The target was PurS, a bacterial subunit of the purine biosynthesis enzyme phosphoribosylformylglycinamidine synthase. The binder, an antibody Fv, was directed at a site formed mainly by a helix and the C-terminal strand beside it.

Target sequence: MKIGVRVMPRKEVLDSQGRAVERTLRAHGKNLSHCRVGKYIELEIDEKDRQKALAKATEMCEFALHNPLIETYELEVL

Starting design: VH: QVQLVQSGAEVKKPGSSVKVSCKASGGTLSRYGISWVRQAPGQGLEYLGEVFLKRGTTNYNKKFKGRVTITADKSTSTAYMELSSLRSEDTAVYYCARLELGPRGGLFNIAYWGQGTMVTVSS VL: DVVMTQSPLSLPVTLGQPASISCRSSQSLEFLGIKNALNWFQQRPGQSPRRLIYKISERDSGVPDRFSGSGSGTDFTLKISRVEAEDVGVYYCMQNLHFPFTFGQGTKLEIK

Folding the sequences together gives this model.
Amino acid sequence: MKIGVRVMPRKEVLDSQGRAVERTLRAHGKNLSHCRVGKYIELEIDEKDRQKALAKATEMCEFALHNPLIETYELEVL
Amino acid sequence: QVQLVQSGAEVKKPGSSVKVSCKASGGTLSRYGISWVRQAPGQGLEYLGEVFLKRGTTNYNKKFKGRVTITADKSTSTAYMELSSLRSEDTAVYYCARLELGPRGGLFNIAYWGQGTMVTVSS
Amino acid sequence: DVVMTQSPLSLPVTLGQPASISCRSSQSLEFLGIKNALNWFQQRPGQSPRRLIYKISERDSGVPDRFSGSGSGTDFTLKISRVEAEDVGVYYCMQNLHFPFTFGQGTKLEIK
């Protein structure tokens, strides 16, 4: 079962990568209102039941794939 | 505001097929699926299967494997359920329902139901 | 498949009195820290099902606070503190841990 994980910084937390990208783009005349930088993780889970695969992916996210103090994540079935 | 609008009632003969549509509005395609559940007259609820609209991925209840086909048209946000080799026992109201996944992972769950489509199979 | 068993199947209640509906699953609804894969739906006469309770005890939007859910493992309960005329209908529990999702047989709530 393939599961996608979208990890983003929390909106109330400083996103230094997003700010650096904003500065670079604005310095070159590319206007934007905001930029947030995250990561996308693809998991192949040896589980045929979709709900159980999602439970396993959730456990992996809580264990190591995001820092809950500064990040959020969303799952999707691939 | 989430809405699921299903196609109209159908009367079918044994051995034929029926295809029911379910048009979804509202919400993000990548985060939801459409499930199909039926209810025979005076009976309980029975899960048929599901489709996830972003990629068209499906899951079927083994009980209906080989007779049910669930598809999606992402461009119109519409799911379809086709049931073949109809029998009188297939007379039921067929519901589509929206499957949603919470903001912090977890499990898909049924959030909202369509209005239902009556399918009557009679000889 | 996970069998969901409701009791009672028929529940005549006097207006203003409490009602309680039991739901039991044939397998635990706990897996890898997920402990709350039990939901309640209401189907009023002639209508589609409506979600009342999800995650065992969380009321859905617009659901009156006279509805509450509880339970764990394999045993779950829906309670209505004071039954009103609009509560007439059939109530279904549903588990969403194991595929396929399975429903209880339904409990028909009627006013005496």

All structures and binding outcomes described here were predicted in silico, and none was measured. Numbering runs sequentially along each chain and follows no antibody scheme. Binder residues are marked heavy or light, and all others belong to the target.

In the starting model, light Phe31, Leu32 and Ile34 of CDR-L1 lay along the target helix. Target Gln51 was held by heavy Leu107 and Phe108 of CDR-H3 together with light Asn96 and Phe101 of CDR-L3. Heavy Leu101 and Phe108 covered the hydrophobic patch of target Leu54, Leu75 and Val77, while heavy Arg31 and Lys54 formed salt bridges with target Glu74 and Glu76, respectively. Each trial was built on the best design so far, called the parent, and compared with it.

In trial 1, the complex carrying heavy Gly106→Thr and light Leu97→His was predicted to be about as stable as the parent. Heavy position 106 lost its backbone hydrogen bond to Thr58, and light His97, like the leucine, only grazed Asp49, Gln51 and Lys52. Neighbouring light His98 gained packing and a hydrogen bond with Asp49, possibly offsetting the loss. Neither edit was kept.

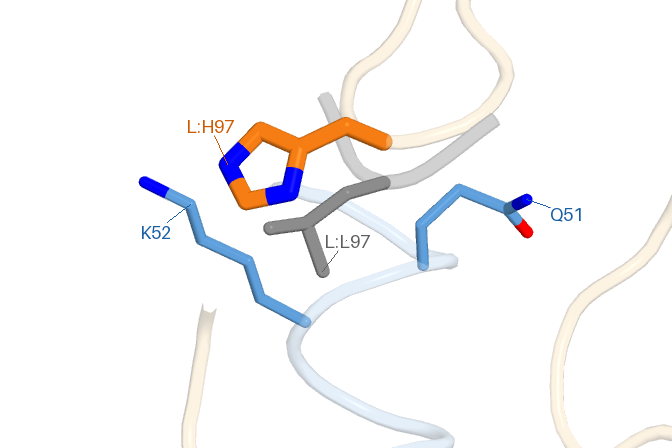
Light Leu97→His is shown near target Gln51 and Lys52, with the old side chain gray, the new one orange and target residues blue. Dashes in these pictures mark polar contacts in a single prediction; the text goes by what most predictions agree on, which may be fewer bonds.

Trial 2 placed heavy Thr57→Glu and light Asn96→Ser on the binder; predicted affinity roughly matched the parent's. Heavy position 57 gave up a marginal contact with Arg50, light Ser96 preserved the backbone hydrogen bond to Gln51, and heavy Leu107 gained packing against Leu54. The parent was retained.

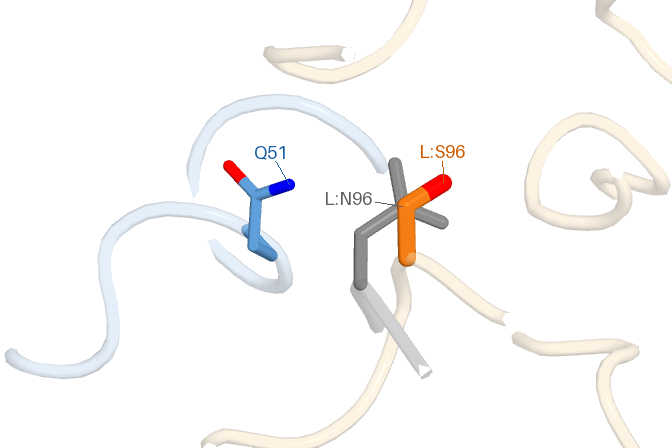
Light Asn96→Ser is shown beside target Gln51.

In trial 3, the model suggested that heavy Thr57→Asn left affinity about where it was. The threonine had only brushed Arg50, and the asparagine made no lasting contact, so this CDR-H2 position seemed peripheral. The edit was dropped.

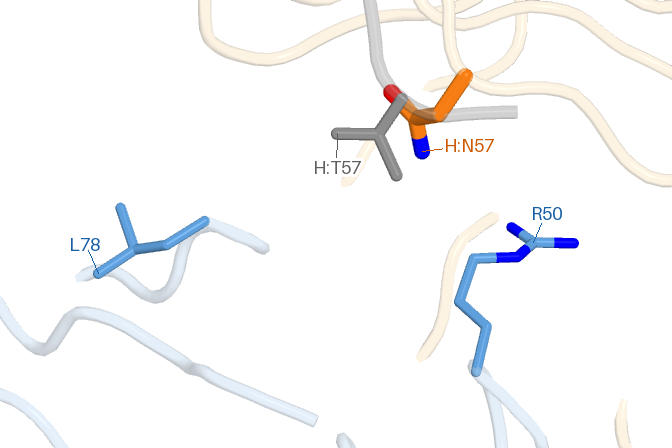
Heavy Thr57→Asn is shown with target Arg50 and Leu78.

In trial 4, heavy Pro103→Trp was neither a gain nor a loss in predicted binding. The proline had skimmed Tyr73 and Glu74, whereas the much larger indole rested against Thr72. Extra bulk at this edge of the site apparently contributed little, and the edit was not kept.

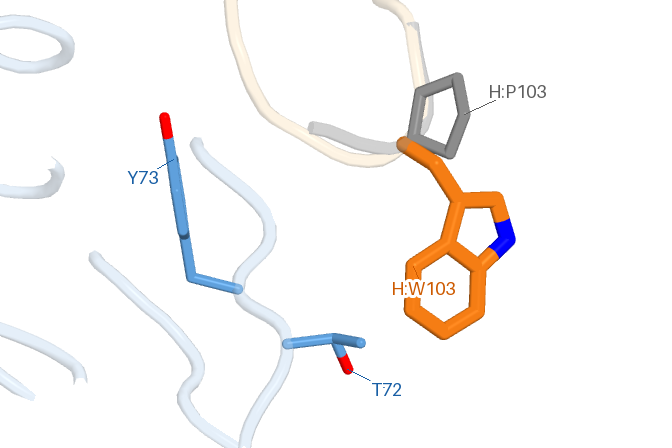
Heavy Pro103→Trp is shown with target Thr72 and Tyr73.

For the trial 5 variant, heavy Asn59→Ser with light Phe31→Tyr, computed affinity held steady. Heavy Ser59 turned a faint contact with Arg50 into a hydrogen bond, and light Tyr31 lay against Lys52 and Ala55 as the phenylalanine had. Surface hydrogen bonds compete with water, which may be why the new one brought no benefit. The parent stood.

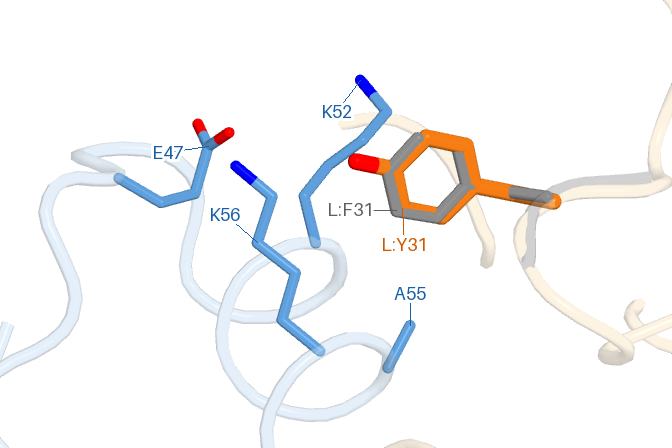
Light Phe31→Tyr is shown with target Glu47, Lys52, Ala55 and Lys56.

Carrying heavy Gly105→Ile and light Leu32→Asp, the modelled complex of trial 6 appeared less stable than the parent. Heavy Gly105 had sat close to Thr58, Tyr73 and Leu75, and light Leu32 had leaned on Lys56 and Glu59. The variant could not be placed reliably on the target, so its contacts were unknown. The isoleucine may have crowded CDR-H3, or the aspartate may have repelled Glu59. Both edits were discarded.

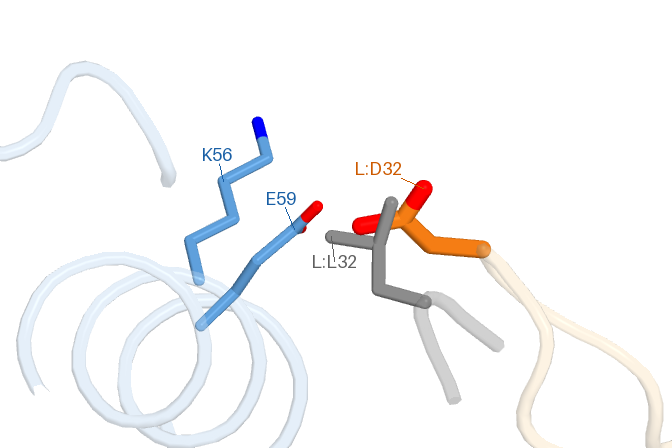
Light Leu32→Asp is shown with target Lys56 and Glu59.

Trial 7 introduced heavy Arg104→Lys; predicted affinity stayed level with the parent's. The arginine had stood near the like charge of target Arg10. The lysine avoided that encounter but found no stable contact of its own, and it was not carried forward.

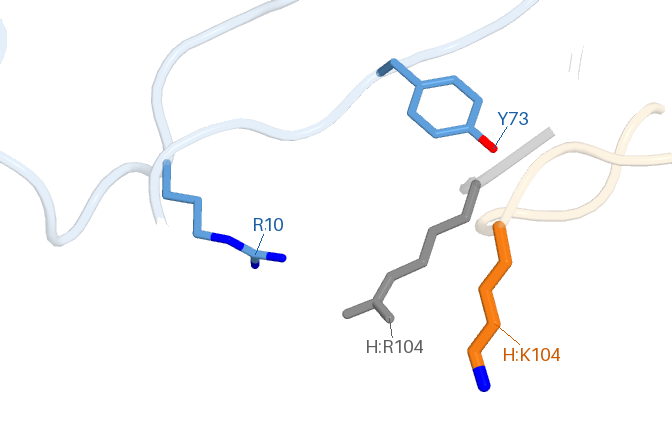
Heavy Arg104→Lys is shown with target Arg10 and Tyr73.

In trial 8, the model suggested that light Gly33→Ile left affinity higher than before. The glycine had made no consistent contact, whereas the isoleucine settled against Thr58, Glu59 and Glu62 on the helix. Although polar, these residues offer methyl and methylene groups, and the branched side chain probably helped by covering them. This variant became the parent.

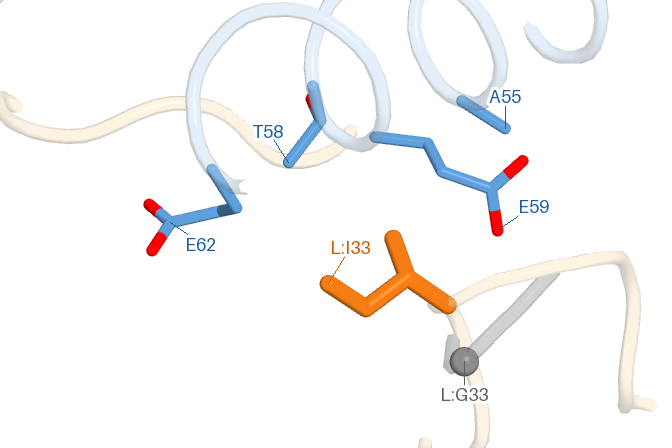
Light Gly33→Ile is shown with target Ala55, Thr58, Glu59 and Glu62.

In trial 9, heavy Gly33→Pro with light Phe31→Tyr was an improvement over the parent in predicted binding. Heavy Pro33 just reached Arg50, where the glycine had made no regular contact. Light Tyr31 stayed against Lys52 and Ala55 but lacked the parent's contact with Lys56. Elsewhere, heavy Phe52 gained packing on Val77, heavy Arg104 formed a main-chain hydrogen bond with the backbone of Tyr73, and heavy Arg31 approached the like charge of Arg6. The proline may have stiffened CDR-H1 and settled nearby loops, though neither edit was tested alone. Both were carried forward.

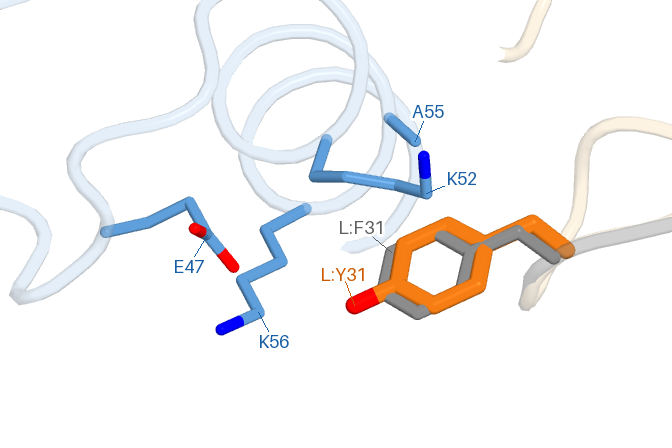
Light Phe31→Tyr is shown near target Glu47, Lys52, Ala55 and Lys56.

For the trial 10 variant, heavy Arg104→Tyr with heavy Leu107→Val, computed affinity declined. In this parent, heavy Arg104 formed a salt bridge with Glu62 and lay against Tyr73. The tyrosine exchanged these for a hydrogen bond to Arg10 and packing on Thr72, keeping only part of the backbone bonding to Tyr73. The shorter heavy Val107 held Gln51 but lost Ala55. A salt bridge gained between heavy Arg31 and Glu76 evidently did not compensate, and the edits were dropped.

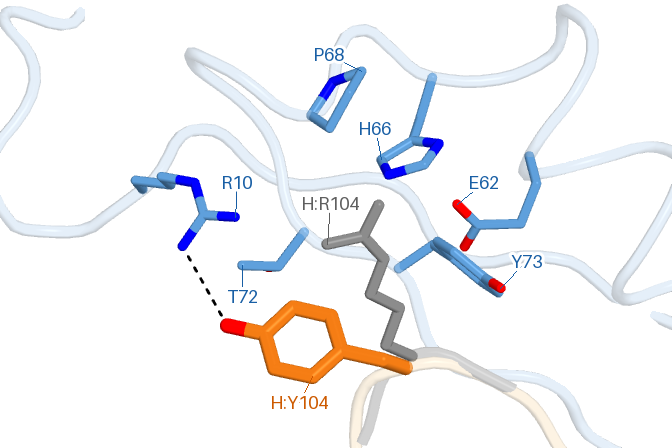
Heavy Arg104→Tyr is shown with target Arg10, Glu62, Thr72 and Tyr73.

Carrying light Leu32→Gly, the modelled complex of trial 11 appeared about as stable as the parent. Removing the side chain abolished its packing against Lys56, which suggested that this contact was dispensable. The parent was unchanged.

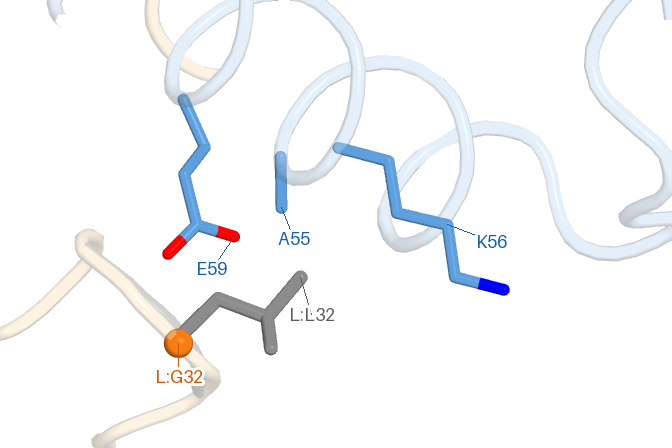
Light Leu32→Gly is shown with target Ala55, Lys56 and Glu59.

Trial 12 placed light Phe101→Ser on the binder; predicted affinity decreased relative to the parent. The ring had rested against Gln51, and the small polar serine made no sustained contact, probably leaving that glutamine less enclosed. Light Ile34 gained packing on Thr58, while heavy Arg104 lost a backbone hydrogen bond to Tyr73. The edit was rejected.

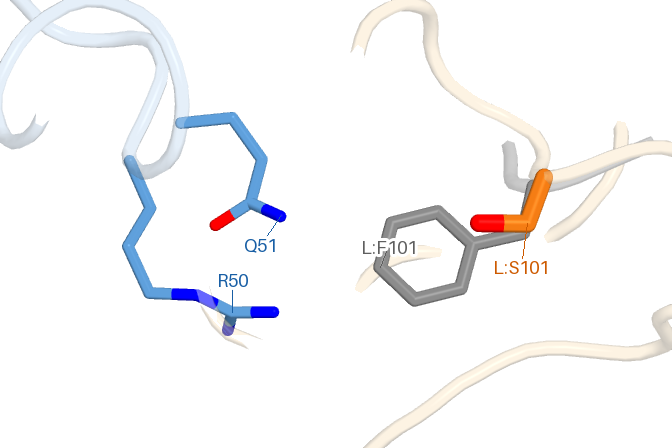
Light Phe101→Ser is shown with target Arg50 and Gln51.

In trial 13, the model suggested that light Asn96→Asp left affinity far lower than before. The backbone hydrogen bond to Gln51 survived, so the local contacts did not explain the drop. Farther away, heavy Arg104 lost its backbone bonding to Tyr73, although heavy Lys54 gained a salt bridge with Glu76. Since neutral serine had been tolerated in trial 2, a plausible cause was the cost of burying a negative charge beside Gln51. The asparagine was retained.

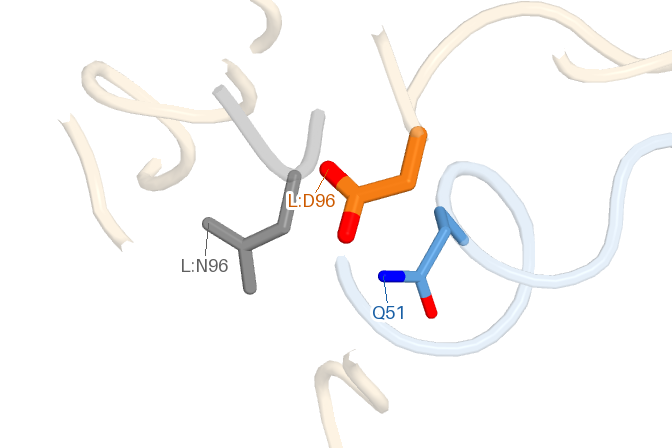
Light Asn96→Asp is shown beside target Gln51.

In trial 14, heavy Gly106→Asn with heavy Leu107→Gln was a large step backward in predicted binding. Heavy Asn106 touched Thr58 without the glycine's backbone hydrogen bond. Heavy Gln107 only grazed Gln51 and Leu54, where the leucine had fitted against Gln51 and Ala55. Packing was also lost between heavy Leu101 and Leu75 and between heavy Arg55 and Leu78. Because losing the Thr58 bond had been tolerated in trial 1, the polar replacement of the leucine was the likelier cause, but it was not isolated. Neither edit was kept.

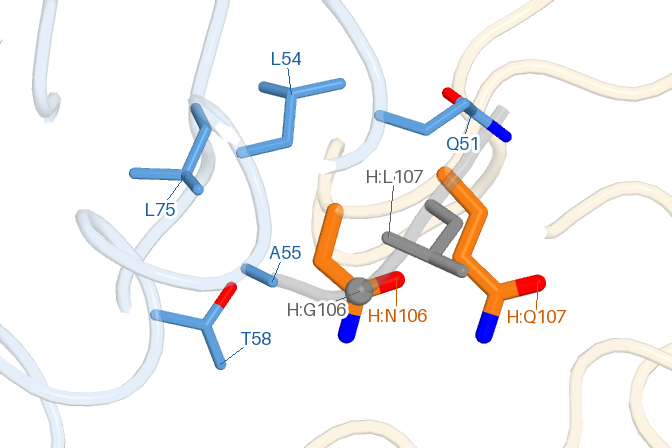
Heavy Gly106→Asn and Leu107→Gln are shown with target Gln51, Leu54, Ala55, Thr58 and Leu75.

For the trial 15 variant, heavy Phe52→Val with heavy Leu107→Val, computed affinity was essentially unchanged. Heavy Val52 lost the ring's contact with Val77, heavy Val107 again kept Gln51 without Ala55, and heavy Arg104 lost its backbone-to-backbone bond with Tyr73. The contacts did not explain why these losses cost so little, but the result hinted that heavy Tyr104 had been the main liability in trial 10. The parent stood.

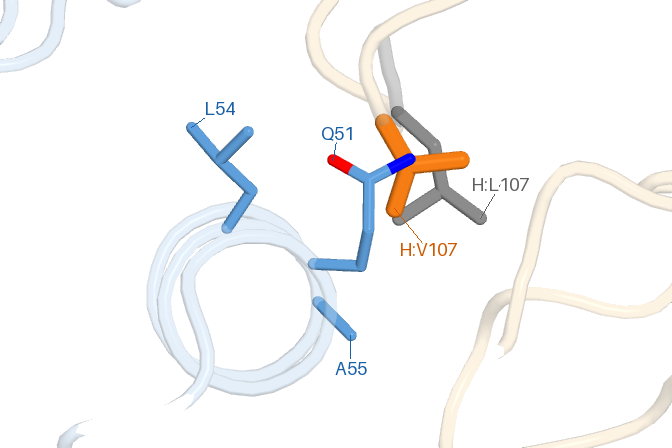
Heavy Leu107→Val is shown with target Gln51, Leu54 and Ala55.

Carrying heavy Arg104→Gly, the modelled complex of trial 16 appeared more stable than the parent. The glycine gave up the Glu62 salt bridge and the packing on Tyr73, and it removed the positive charge near Arg10. Its backbone still paired with that of Tyr73, and heavy Gly105 gained a backbone hydrogen bond to the same residue. Heavy Arg31 also left the vicinity of Arg6. Lysine had avoided Arg10 without benefit in an earlier parent, so glycine's flexibility may have mattered, letting the loop fit the strand. This variant became the parent.

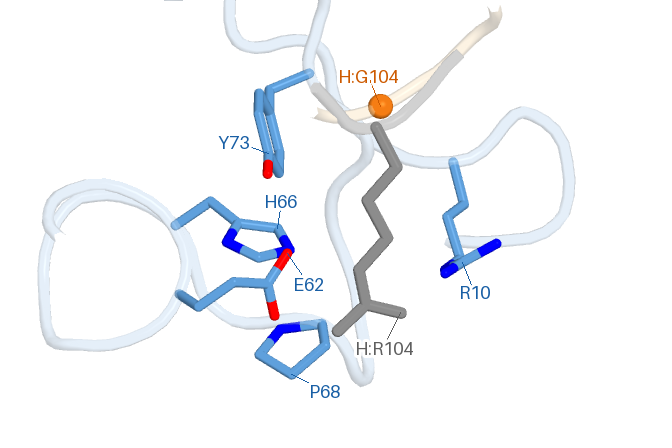
Heavy Arg104→Gly is shown with target Arg10, Glu62, His66, Pro68 and Tyr73.

Trial 17 introduced heavy Lys54→Arg and heavy Pro103→Lys; predicted affinity increased relative to the parent. Heavy Lys54 by then only brushed Leu78. The arginine formed a salt bridge with Glu76, hydrogen-bonded to the backbone of Val77 and lay against Leu78, as its long side chain and broad guanidinium group allow. Heavy Arg55 gained packing on Met1 and Val77, and heavy Leu107 on Leu54. Heavy Lys103, like the proline, scarcely reached Tyr73, so the contacts pointed to the arginine, although the edits were not separated. Both were carried forward.

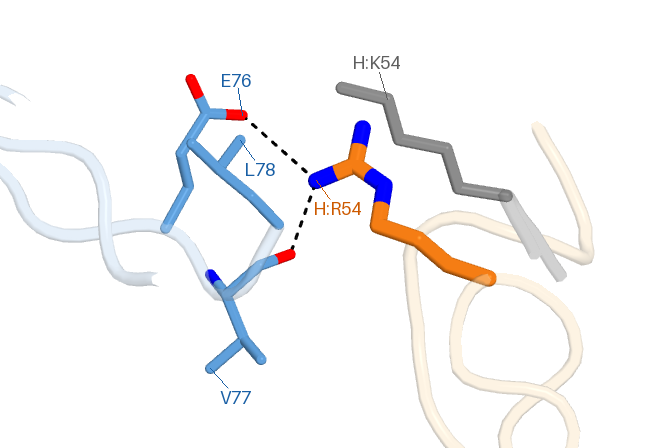
Heavy Lys54→Arg is shown with target Glu76, Val77 and Leu78.

In trial 18, the model suggested that light Ile34→Gln with light Leu97→Thr left affinity much lower than before. Light Gln34 stayed against Ala55 but lost Thr58, and light Thr97 remained as marginal as the leucine. Heavy Arg54 lost its hold on Val77 and Leu78, and heavy Arg55 on Met1. New contacts from heavy Tyr47 and Glu50 to target Arg50, and from light Phe99 to Asp49, did not make up the difference. An amide may have suited the nonpolar surface around Ala55 poorly, though either edit could have contributed. Both were discarded.

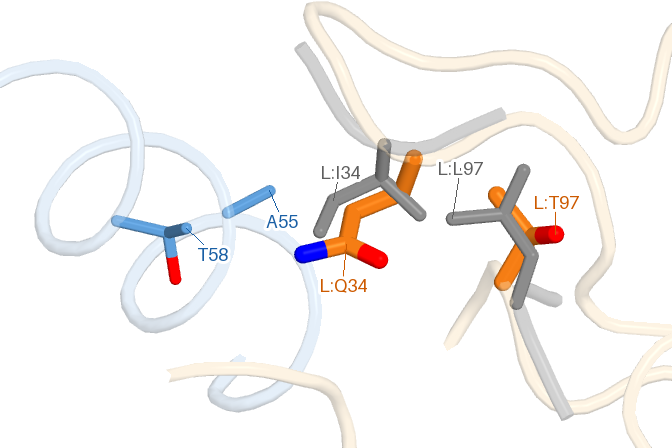
Light Ile34→Gln and Leu97→Thr are shown with target Ala55 and Thr58.

The best design was that of trial 17, which had a confidently modelled interface and was predicted to bind far better than the start. It carried heavy Gly33→Pro, Lys54→Arg, Pro103→Lys and Arg104→Gly, together with light Phe31→Tyr and Gly33→Ile.

Final design: VH: QVQLVQSGAEVKKPGSSVKVSCKASGGTLSRYPISWVRQAPGQGLEYLGEVFLRRGTTNYNKKFKGRVTITADKSTSTAYMELSSLRSEDTAVYYCARLELGKGGGLFNIAYWGQGTMVTVSS VL: DVVMTQSPLSLPVTLGQPASISCRSSQSLEYLIIKNALNWFQQRPGQSPRRLIYKISERDSGVPDRFSGSGSGTDFTLKISRVEAEDVGVYYCMQNLHFPFTFGQGTKLEIK

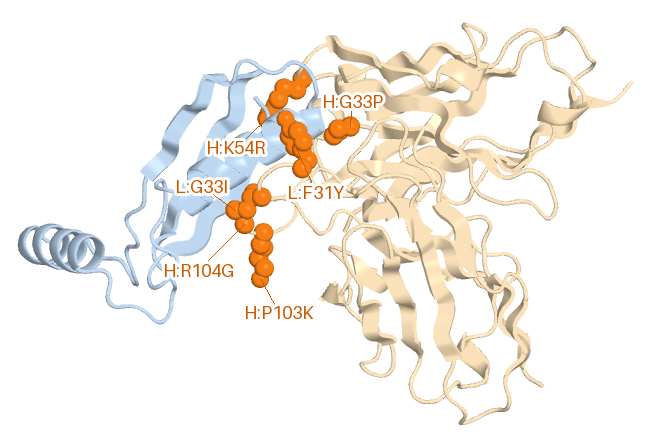
The final complex is shown with the target pale blue, the binder pale orange and the side chains that differ from the start as orange spheres.

Along the target helix, the predictions favored nonpolar cover: an aromatic ring at light 31 over Lys52 and Ala55, and branched aliphatic side chains at light 33 and 34 over the face from Ala55 to Glu62. Target Gln51 was best served by an aromatic at light 101, a neutral residue at light 96 and leucine or valine at heavy 107. Heavy Leu101 and Phe108, which were never varied, covered the adjoining hydrophobic patch. Along the strand, the predictions favored glycines at heavy 104 and 105 for backbone bonding to Tyr73 and, on the evidence of a paired edit, arginine at heavy 54 to engage Glu76 through Leu78.

The predictions argued most directly against a negative charge at light 96 and a small polar residue at light 101. Paired edits also warned against glutamine at heavy 107 or light 34, tyrosine at heavy 104, and isoleucine at heavy 105 combined with aspartate at light 32. The peripheral changes tried at heavy 57 and 59 offered no predicted gain.